The starting design was an antibody Fv modelled against a DUF1330 domain-containing protein from Pseudomonadota.

Target sequence: MALGDQEPVYMINLVRYRAEADYGGKAELAACTGREAYFQRYAPAFNQVAAGEDYSVFWVGNVRGVLVGTPDEAWDDIVIVRYSNFATLRRILENPAYEKNAALHRRAALADWKFIVTTQPDLPK

Starting design: VH: QVQLVESGGGSVQPGRSLRLSCEASGFDFFFANMHWVRQPPGKGLEWVSSIEAIDSPTAYADSVKGRFTISRDNARNSLYLQMNSLRLEDTAFYYCAKEFRRSVFTGRWEDYWGQGTLVTVSS VL: QSVLTQPPSASGTPGQRVTISCSGSSSNIGRKGVYWYQQLPGTAPKLLIYRNSERFSGVPDRFSGSRSGTSASLAISGLRSEDEADYYCAAGDSSRRGKLVFGTGTKVTVL

The two are predicted to dock like this:
């Protein structure tokens, strides 16, 4: 089932942070944790690349535990971002400035990442 | 039409290097997970390496780890395999393959392979 | 390096049923969906079955797949001469994200 051209998408980010952000020795940046790199470096860079696009943070949640599932936690946070449609997301990620200014911080911050496309259904009343 | 076209194969001596390229068209390369899979002549398929969509979480078979590097250039819709310190056992057809997944763009399950490029390592 | 084990060959006459086994482990077939590929001589592999038993688009219903525990099976009913090919199972492996494991391959001969 294909996405509609005008259908808003809610992108689910399941993230697990590195203990220390890892720039591979290439960036001349102060040492920080993966979480710090994600929220203090990646998020602002993403917002600059996405300036003017129709998107918003829908939800940010700290994972506090798994009640049903495997006992080892795979994820630290869940970040849900709403985009007006998939084309909006595509424009942001395909912008050369994303790779140049933002993607390095995400790669340095995250040990693991799942990026899942969802749409919000009309729920039964 | 979907195409995956491998190039860069050839004959080289052990210890030398080659770089394979794979040009993609007809599908959304940016959001595709990609693999290199090899097949020695007359033998079975062997997974070599993978790289995930958008950015670069990579994985390698133990037999090539440290010698081969997978990479992608999303602006050119291209996948690469840098093969250093080549050995006789690296002789194979090398396939570029899109990982089987459901496309968000078409709603269909998709599986695409190139036709392969031959790498021969011999004295 | 992990590999899934298949018989090296299988054969049958036209109209017969041929089955191909695929043996793996709890980290691959036991947890991951199984793929089956057909490879005709001189061509790239083509997907037949995914997620253990789902036929890929355009694949005849005489091809079927199943999984039990850490083993999988491909069955070809109503065997035809065009089914003469190499067949490979494959699965992801939970030991490493992105890792794919192929079977050793089975050459099917139509007698």
């Amino acid at each position: 089932m294909a996405l509609g051209d005008q259908e808003p998408v809610y992108m689910i980010n399941l993230v697990r942070y590195r203990a220390e952000a890892d720039y591979g020795g290439k960036a001349e940046l102060a040492a920080c944790t993966g979480r710090e790199a994600y929220f203090q470096r990646y998020a602002p860079a993403f917002n600059q690349v996405a300036a003017g696009e129709d998107y918003s943070v829908f939800w940010v949640g700290n994972v506090r535990g798994v009640l049903v599932g495997t006992p080892d936690e795979a994820w630290d946070d869940i970040v849900i971002v709403r985009y007006s449609n998939f084309a909006t997301l595509r424009r942001i990620l395909e912008n050369p400035a994303y790779e140049k200014n933002a993607a390095l911080h995400r790669r340095a911050a995250l040990a693991d990442w799942k990026f899942i496309v969802t749409t919000q259904p009309d729920l039964p009343k | 039409q979907v195409q995956l076209v491998e190039s860069g194969g050839g004959s080289v001596q052990p210890g030398r290097s080659l770089r394979l390229s794979c040009e993609a068209s007809g599908f959304d390369f940016f959001f595709a997970n990609m693999h290199w899979v090899r097949q020695p002549p007359g033998k079975g398929l062997e997974w070599v390496s993978s790289i995930e969509a958008i950015d670069s979480p990579t994985a390698y078979a133990d037999s090539v780890k440290g010698r081969f590097t997978i990479s992608r250039d999303n602006a050119r819709n291209s996948l690469y395999l840098q093969m250093n310190s080549l050995r006789l056992e690296d002789t194979a057809f090398y396939y570029c393959a899109k990982e089987f997944r459901r496309s968000v763009f078409t709603g269909r399950w998709e599986d695409y392979w190139g036709q392969g490029t031959l790498v021969t390592v011999s004295s | 390096q992990s590999v899934l084990t298949q018989p090296p060959s299988a054969s049958g006459t036209p109209g017969q049923r041929v089955t191909i086994s695929c043996s793996g482990s709890s980290s691959n077939i036991g947890r991951k969906g199984v793929y089956w590929y057909q490879q005709l001589p001189g061509t790239a592999p083509k997907l037949l079955i995914y997620r253990n038993s789902e036929r890929f688009s355009g694949v005849p219903d005489r091809f079927s797949g199943s999984r039990s525990g850490t083993s999988a099976s491909l069955a070809i009913s109503g065997l035809r001469s065009e089914d003469e090919a190499d067949y490979y199972c494959a699965a992801g492996d939970s030991s490493r994200r992105g890792k794919l494991v192929f079977g050793t391959g089975t050459k099917v001969t139509v007698l």

HC and LC mark the antibody's heavy and light chains, and residues without either label belong to the target. Numbering runs sequentially along each chain and follows no antibody scheme. Every structure and every effect on binding described here was predicted by computation, and none was measured.

The Fv sat across a surface of helices and strands. In CDR-H1, HC F30 lay against L93 and E94, HC F31 against F86 and L93, and HC D28 formed a salt bridge with R90 while sitting near the like-charged E94. In CDR-H2, HC I54 rested on F115, and HC D55 lay along R106 and R107, pairing with the charge of R106.

From CDR-H3, HC V104 touched L3, F86 and V117 and made a backbone hydrogen bond with L3, while HC F105 leaned on F86 and R90. In CDR-L3, LC R97 formed a salt bridge with D112 and a hydrogen bond to the W113 backbone, close to the positive K114.

## Mutant 1: HC F30G and HC R102M

With F to G at HC position 30 and R to M at HC position 102, computed binding stayed about level. Glycine gave up the ring's packing on L93 and E94, and methionine lost the arginine's faint touch on M1. Elsewhere, HC D28 no longer sat near E94, and LC R97 lost its hydrogen bond to W113.

The ring may have been dispensable, or relief of the acid-to-acid repulsion may have offset its loss. The starting design remained the parent sequence.

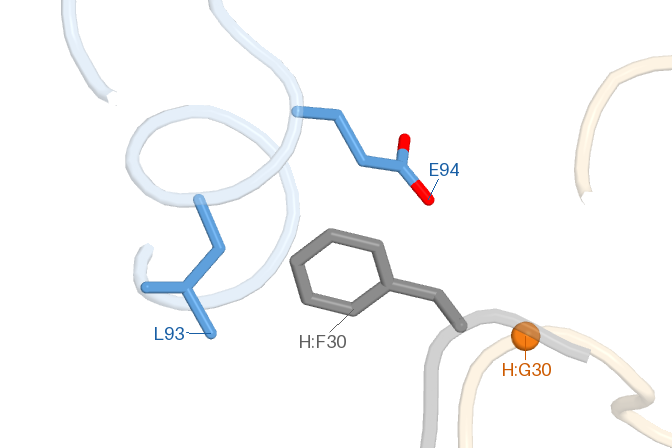
HC F30G beside target L93 and E94, with the old side chain in gray, the new one in orange and target residues in blue. Only one of the repeated predictions is pictured each time, with dashes for its possible hydrogen bonds; the text goes by what most predictions agree on, which may be fewer bonds.

## Mutant 2: HC I54E

Changing I to E at HC position 54 made the modelled interface deteriorate. Isoleucine had packed against F115, whereas the glutamate mutant had no reliable placement on the target. A carboxylate is costly to strip of water, and a phenyl ring offers little in return, which probably explains the result. The mutation was dropped.

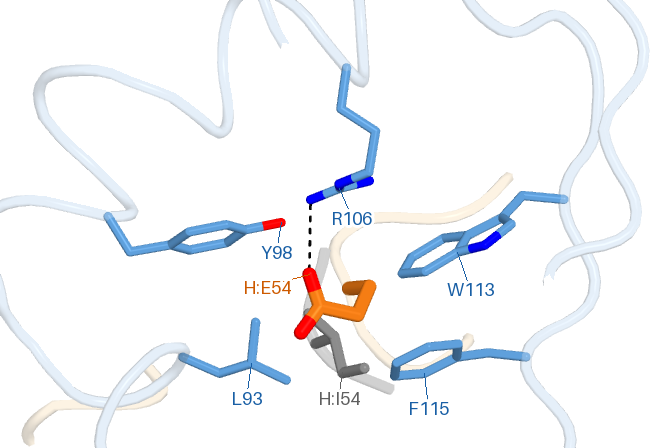
HC I54E with target L93, Y98, R106, W113 and F115.

## Mutant 3: HC D55Q

D to Q at HC position 55 brought no appreciable predicted change. The aspartate's salt bridge with R106 and its packing on R106 and R107 disappeared, and glutamine found no lasting contact. This suggested that the ion pair was worth little overall, as often happens when water competes for both charges. The parent sequence was unchanged.

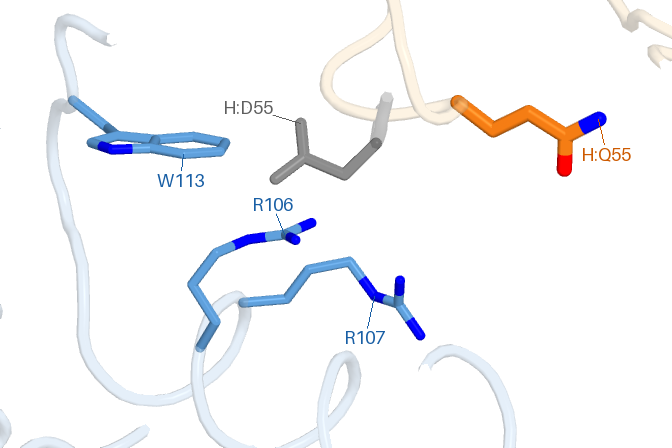
HC D55Q with target R106, R107 and W113.

## Mutant 4: HC F105R and HC G107Y

Pairing F to R at HC position 105 with G to Y at HC position 107 gave a predicted gain. Position 105 traded its packing on F86 and R90 for a backbone hydrogen bond with L3 and a salt bridge with D5. Tyrosine packed against M1, where glycine had only grazed M1 and A2. HC D28 also lost its unfavorable proximity to E94, though LC R97 lost its hydrogen bond to W113.

CDR-H3 appeared to hold the target's N-terminal segment more fully, but the gain could not be assigned to either mutation alone. This mutant became the parent sequence.

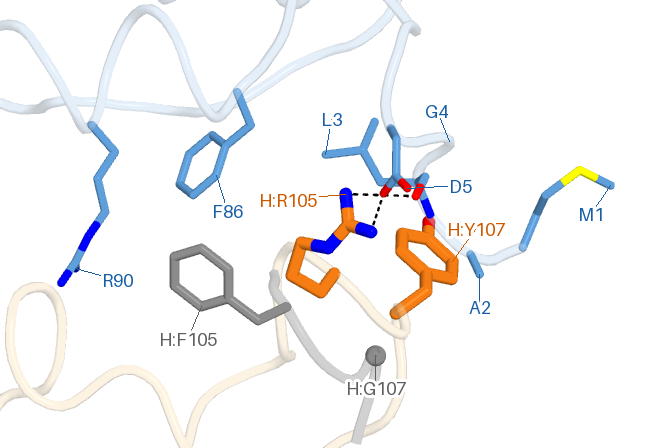
HC F105R and HC G107Y with target M1, A2, L3, G4, D5, F86 and R90.

## Mutant 5: LC R97S

Computed binding fell steeply after R to S at LC position 97. Arginine had bridged to D112 despite the nearby K114, while serine merely brushed K114. Serine has neither the reach nor the charge to pair with D112, and that salt bridge apparently outweighed any repulsion from the lysine. The arginine was retained.

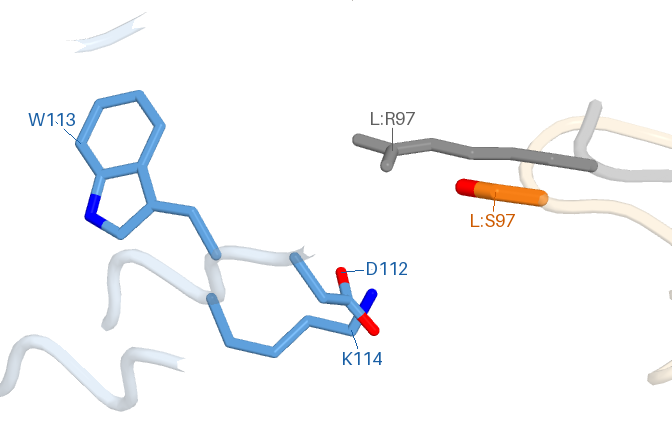
LC R97S with target D112, W113 and K114.

## Mutant 6: HC Y107L

The mutant with Y to L at HC position 107 was less likely to bind, by the model. Leucine did not maintain the tyrosine's contact with M1, and a salt bridge that HC D55 made with R107 in the parent sequence also vanished. A broad ring may have reached the methionine more easily than a shorter, branched side chain could. Tyrosine stayed.

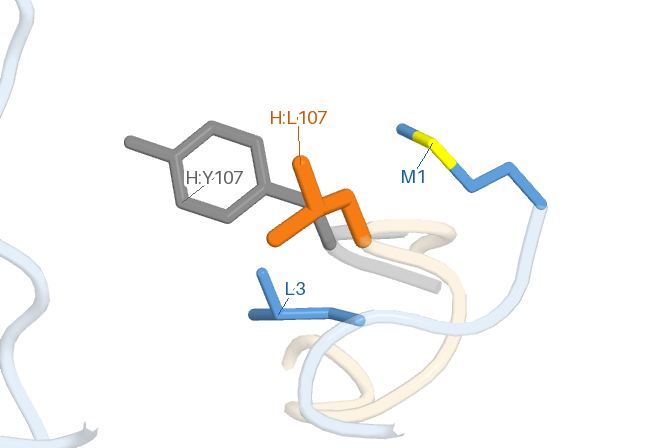
HC Y107L with target M1 and L3.

## Mutant 7: HC F30R and HC V104F

F to R at HC position 30, together with V to F at HC position 104, produced a large predicted loss. In the parent sequence, HC F30 covered R90, L93 and E94, and HC V104 fitted against F86 and V117. The mutant could not be placed with confidence. Arginine might have been repelled by R90, or phenylalanine might have crowded the valine's site, but this pair could not distinguish the two. Neither was kept.

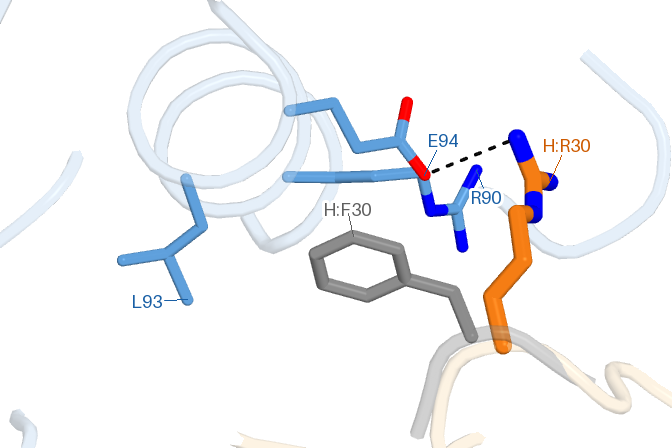
HC F30R with target R90, L93 and E94.

## Mutant 8: HC F30R

On its own, F to R at HC position 30 also sent computed binding sharply down. Again, no dependable pose replaced the ring's packing on R90, L93 and E94. Arginine was therefore enough to account for the previous result, leaving the effect of HC V104F unknown.

Glycine had been tolerated here in mutant 1, albeit alongside another mutation and in an earlier parent sequence. The likelier problem was thus the arrival of a long, positive side chain beside R90 and L93, more than the loss of the ring. HC F30 was retained.

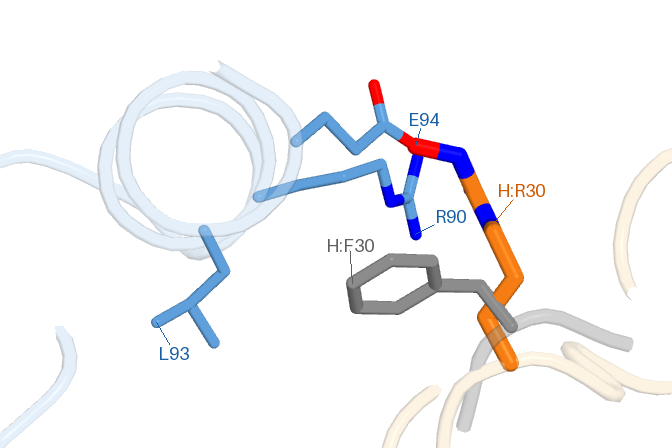
HC F30R alongside target R90, L93 and E94.

## Mutant 9: HC F31Y and HC Y107I

The modelled interface deteriorated greatly with F to Y at HC position 31 and Y to I at HC position 107. Tyrosine at 31 kept the packing on F86 and R90 and added a hydrogen bond to E94, but lost L93. Isoleucine at 107 still packed on M1.

The hydroxyl may have drawn the ring away from a useful nonpolar contact, although isoleucine could have contributed too, given the result with leucine at 107. Both mutations were discarded.

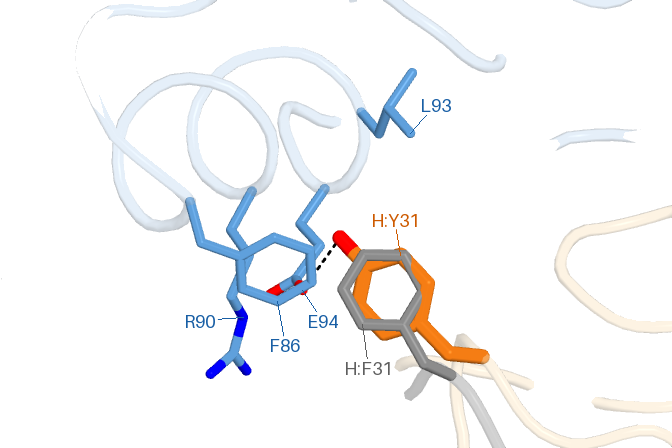
HC F31Y with target F86, R90, L93 and E94.

## Mutant 10: HC T106L and LC R31G

A predicted loss followed T to L at HC position 106 combined with R to G at LC position 31. Threonine had skimmed M1 and A2, and leucine skimmed only A2. In CDR-L1, glycine removed the arginine's salt bridge with D72, while HC R105 now sat near the like-charged R90. Either electrostatic change could have hurt, and the leucine's share was unresolved. The parent sequence stood.

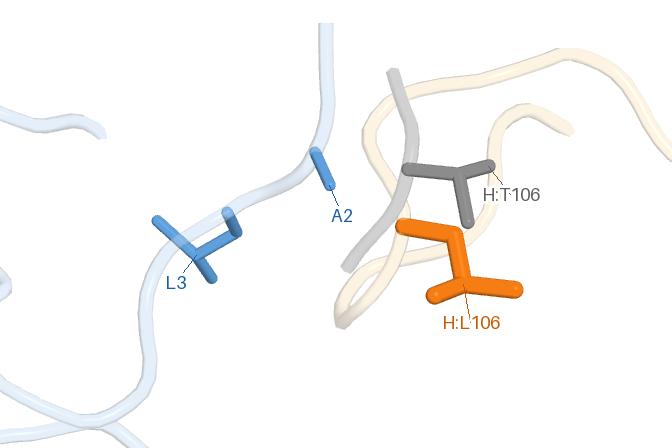
HC T106L with target A2 and L3.

## Mutant 11: HC T106I

T to I at HC position 106 left the design far less likely to bind, by the model. Threonine had made only glancing contact with M1 and A2, yet the isoleucine mutant had no trustworthy pose. Those contacts did not explain so large an effect. Perhaps the small, polar threonine supported the shape of CDR-H3, which would also fit the leucine result. It was kept.

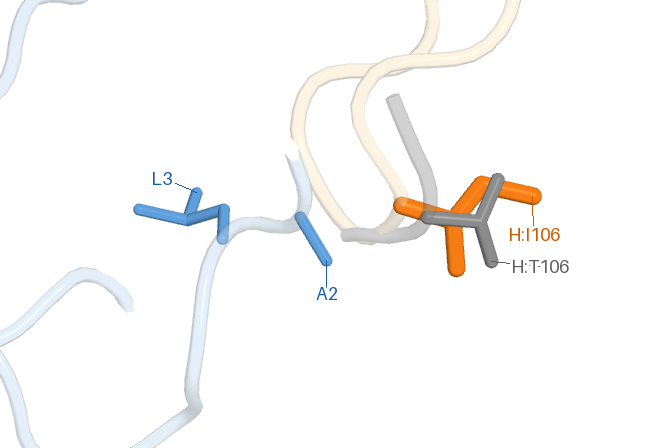
HC T106I with target A2 and L3.

## Mutant 12: HC R105Y and LC K32R

With R to Y at HC position 105 and K to R at LC position 32, computed binding went up. Tyrosine preserved the backbone hydrogen bond with L3, gave up the salt bridge with D5 and packed against F86. Neither residue at LC position 32 made a persistent contact.

Position 105 now combined the original phenylalanine's aromatic contact with the arginine's backbone pairing. That was the more plausible source of the gain, though an indirect LC effect remained possible. Both mutations entered the parent sequence.

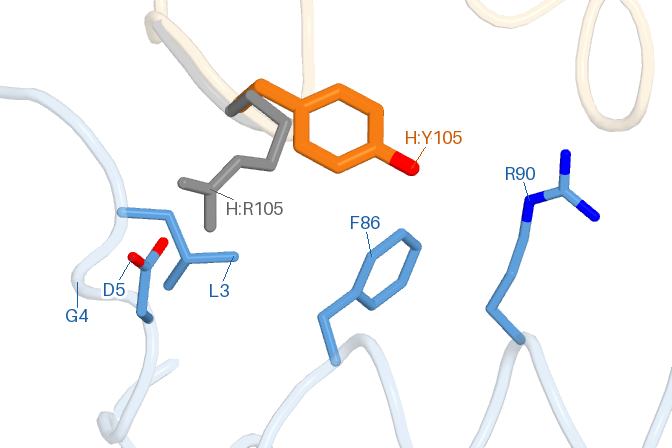
HC R105Y with target L3, G4, D5, F86 and R90.

## Mutant 13: HC D55L

The modelled interface improved on changing D to L at HC position 55. Aspartate had formed salt bridges with R106 and R107 and lain against R107. Leucine packed on A103, R106, R107 and W113 and made a hydrogen bond to R107 involving the backbone. Nearby, HC I54 exchanged a contact with W113 for one with L93, HC P57 settled on W113, and LC R97 regained its hydrogen bond to the W113 backbone.

Arginines have long nonpolar stems, and with alanine and tryptophan they appeared to form a hydrophobic patch. This also fitted mutant 3, where polar glutamine removed the charge without adding packing. The leucine mutant became the parent sequence.

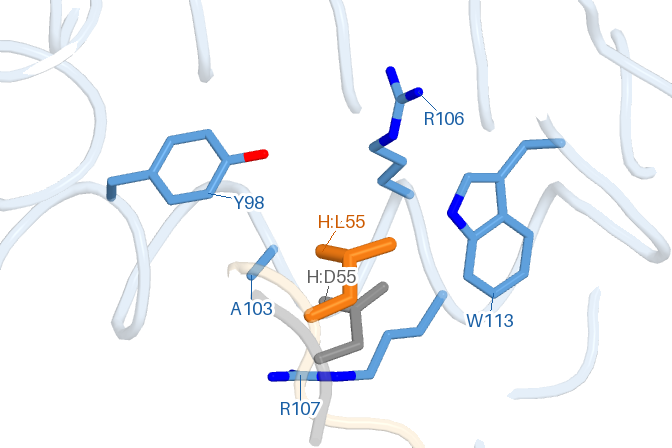
HC D55L with target Y98, A103, R106, R107 and W113.

## Mutant 14: HC I54L and LC R97N

Computed binding went down with I to L at HC position 54 and R to N at LC position 97. Leucine kept the contacts with L93 and F115 and added W113, while HC P57 lost its hold on that tryptophan. Asparagine gave up the arginine's salt bridge with D112, along with its hydrogen bond and packing at W113. The earlier serine result pointed to position 97 as the likelier cause, though leucine was not tested alone. Neither mutation was carried forward.

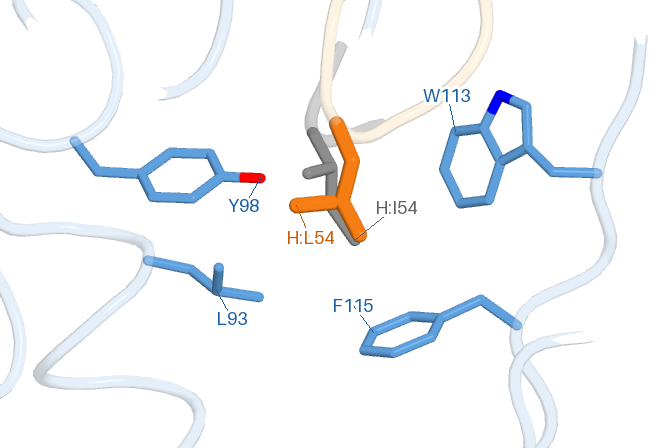
HC I54L with target L93, Y98, W113 and F115.

## Mutant 15: HC F30R and HC Y107F

Combining F to R at HC position 30 with Y to F at HC position 107 led to a heavy predicted loss. Beforehand, HC F30 had packed on R90, L93 and E94, and HC Y107 had only just reached M1. Afterwards, the model found no convincing placement. Since arginine at 30 had done the same by itself, this revealed little about the tyrosine's hydroxyl. Both mutations were left out.

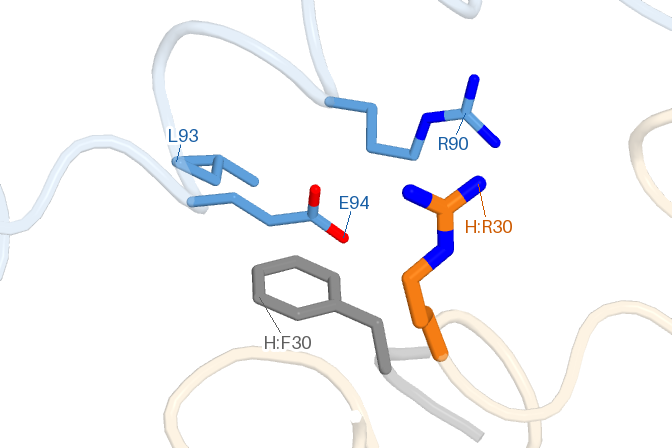
HC F30R next to target R90, L93 and E94.

## The resulting design

The best design was mutant 13, which differed from the start by HC D55L, HC F105Y, HC G107Y and LC K32R. It was far more likely to bind than the starting design, by the model, and its interface was predicted with confidence.

Final design: VH: QVQLVESGGGSVQPGRSLRLSCEASGFDFFFANMHWVRQPPGKGLEWVSSIEAILSPTAYADSVKGRFTISRDNARNSLYLQMNSLRLEDTAFYYCAKEFRRSVYTYRWEDYWGQGTLVTVSS VL: QSVLTQPPSASGTPGQRVTISCSGSSSNIGRRGVYWYQQLPGTAPKLLIYRNSERFSGVPDRFSGSRSGTSASLAISGLRSEDEADYYCAAGDSSRRGKLVFGTGTKVTVL

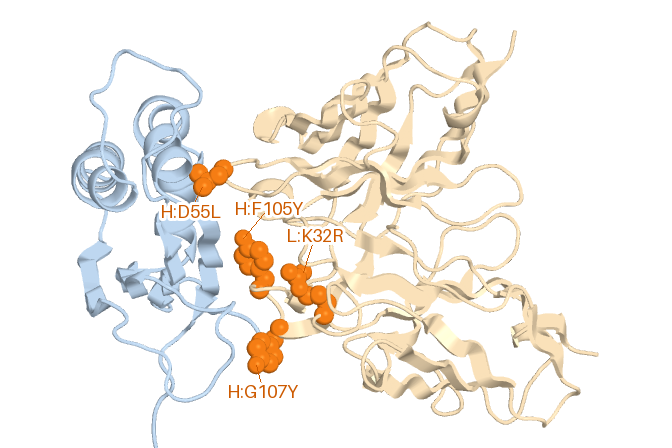
The whole final complex, with the target in pale blue, the binder in pale orange and side chains that differ from the start as orange spheres.

## What the predictions favored

The predictions favored a largely nonpolar HC surface. That meant an aliphatic residue at HC 54 against L93 and F115, and leucine at HC 55 against A103, W113 and the stems of R106 and R107. Around F86, the best design used phenylalanine at HC 31, valine at HC 104 and tyrosine at HC 105, whose backbone paired with L3. Tyrosine at HC 107 was preferred to leucine, despite its light final contact with M1.

The best-supported charge was arginine at LC 97, facing D112. LC R31 opposite D72 had weaker support, and HC D28 opposite R90 persisted without being tested.

The changes to avoid were arginine at HC 30, glutamate at HC 54, short neutral side chains at LC 97 and isoleucine in place of HC T106. Leucine at HC 106 and tyrosine at HC 31 were also suspect, although each was tried only alongside another mutation.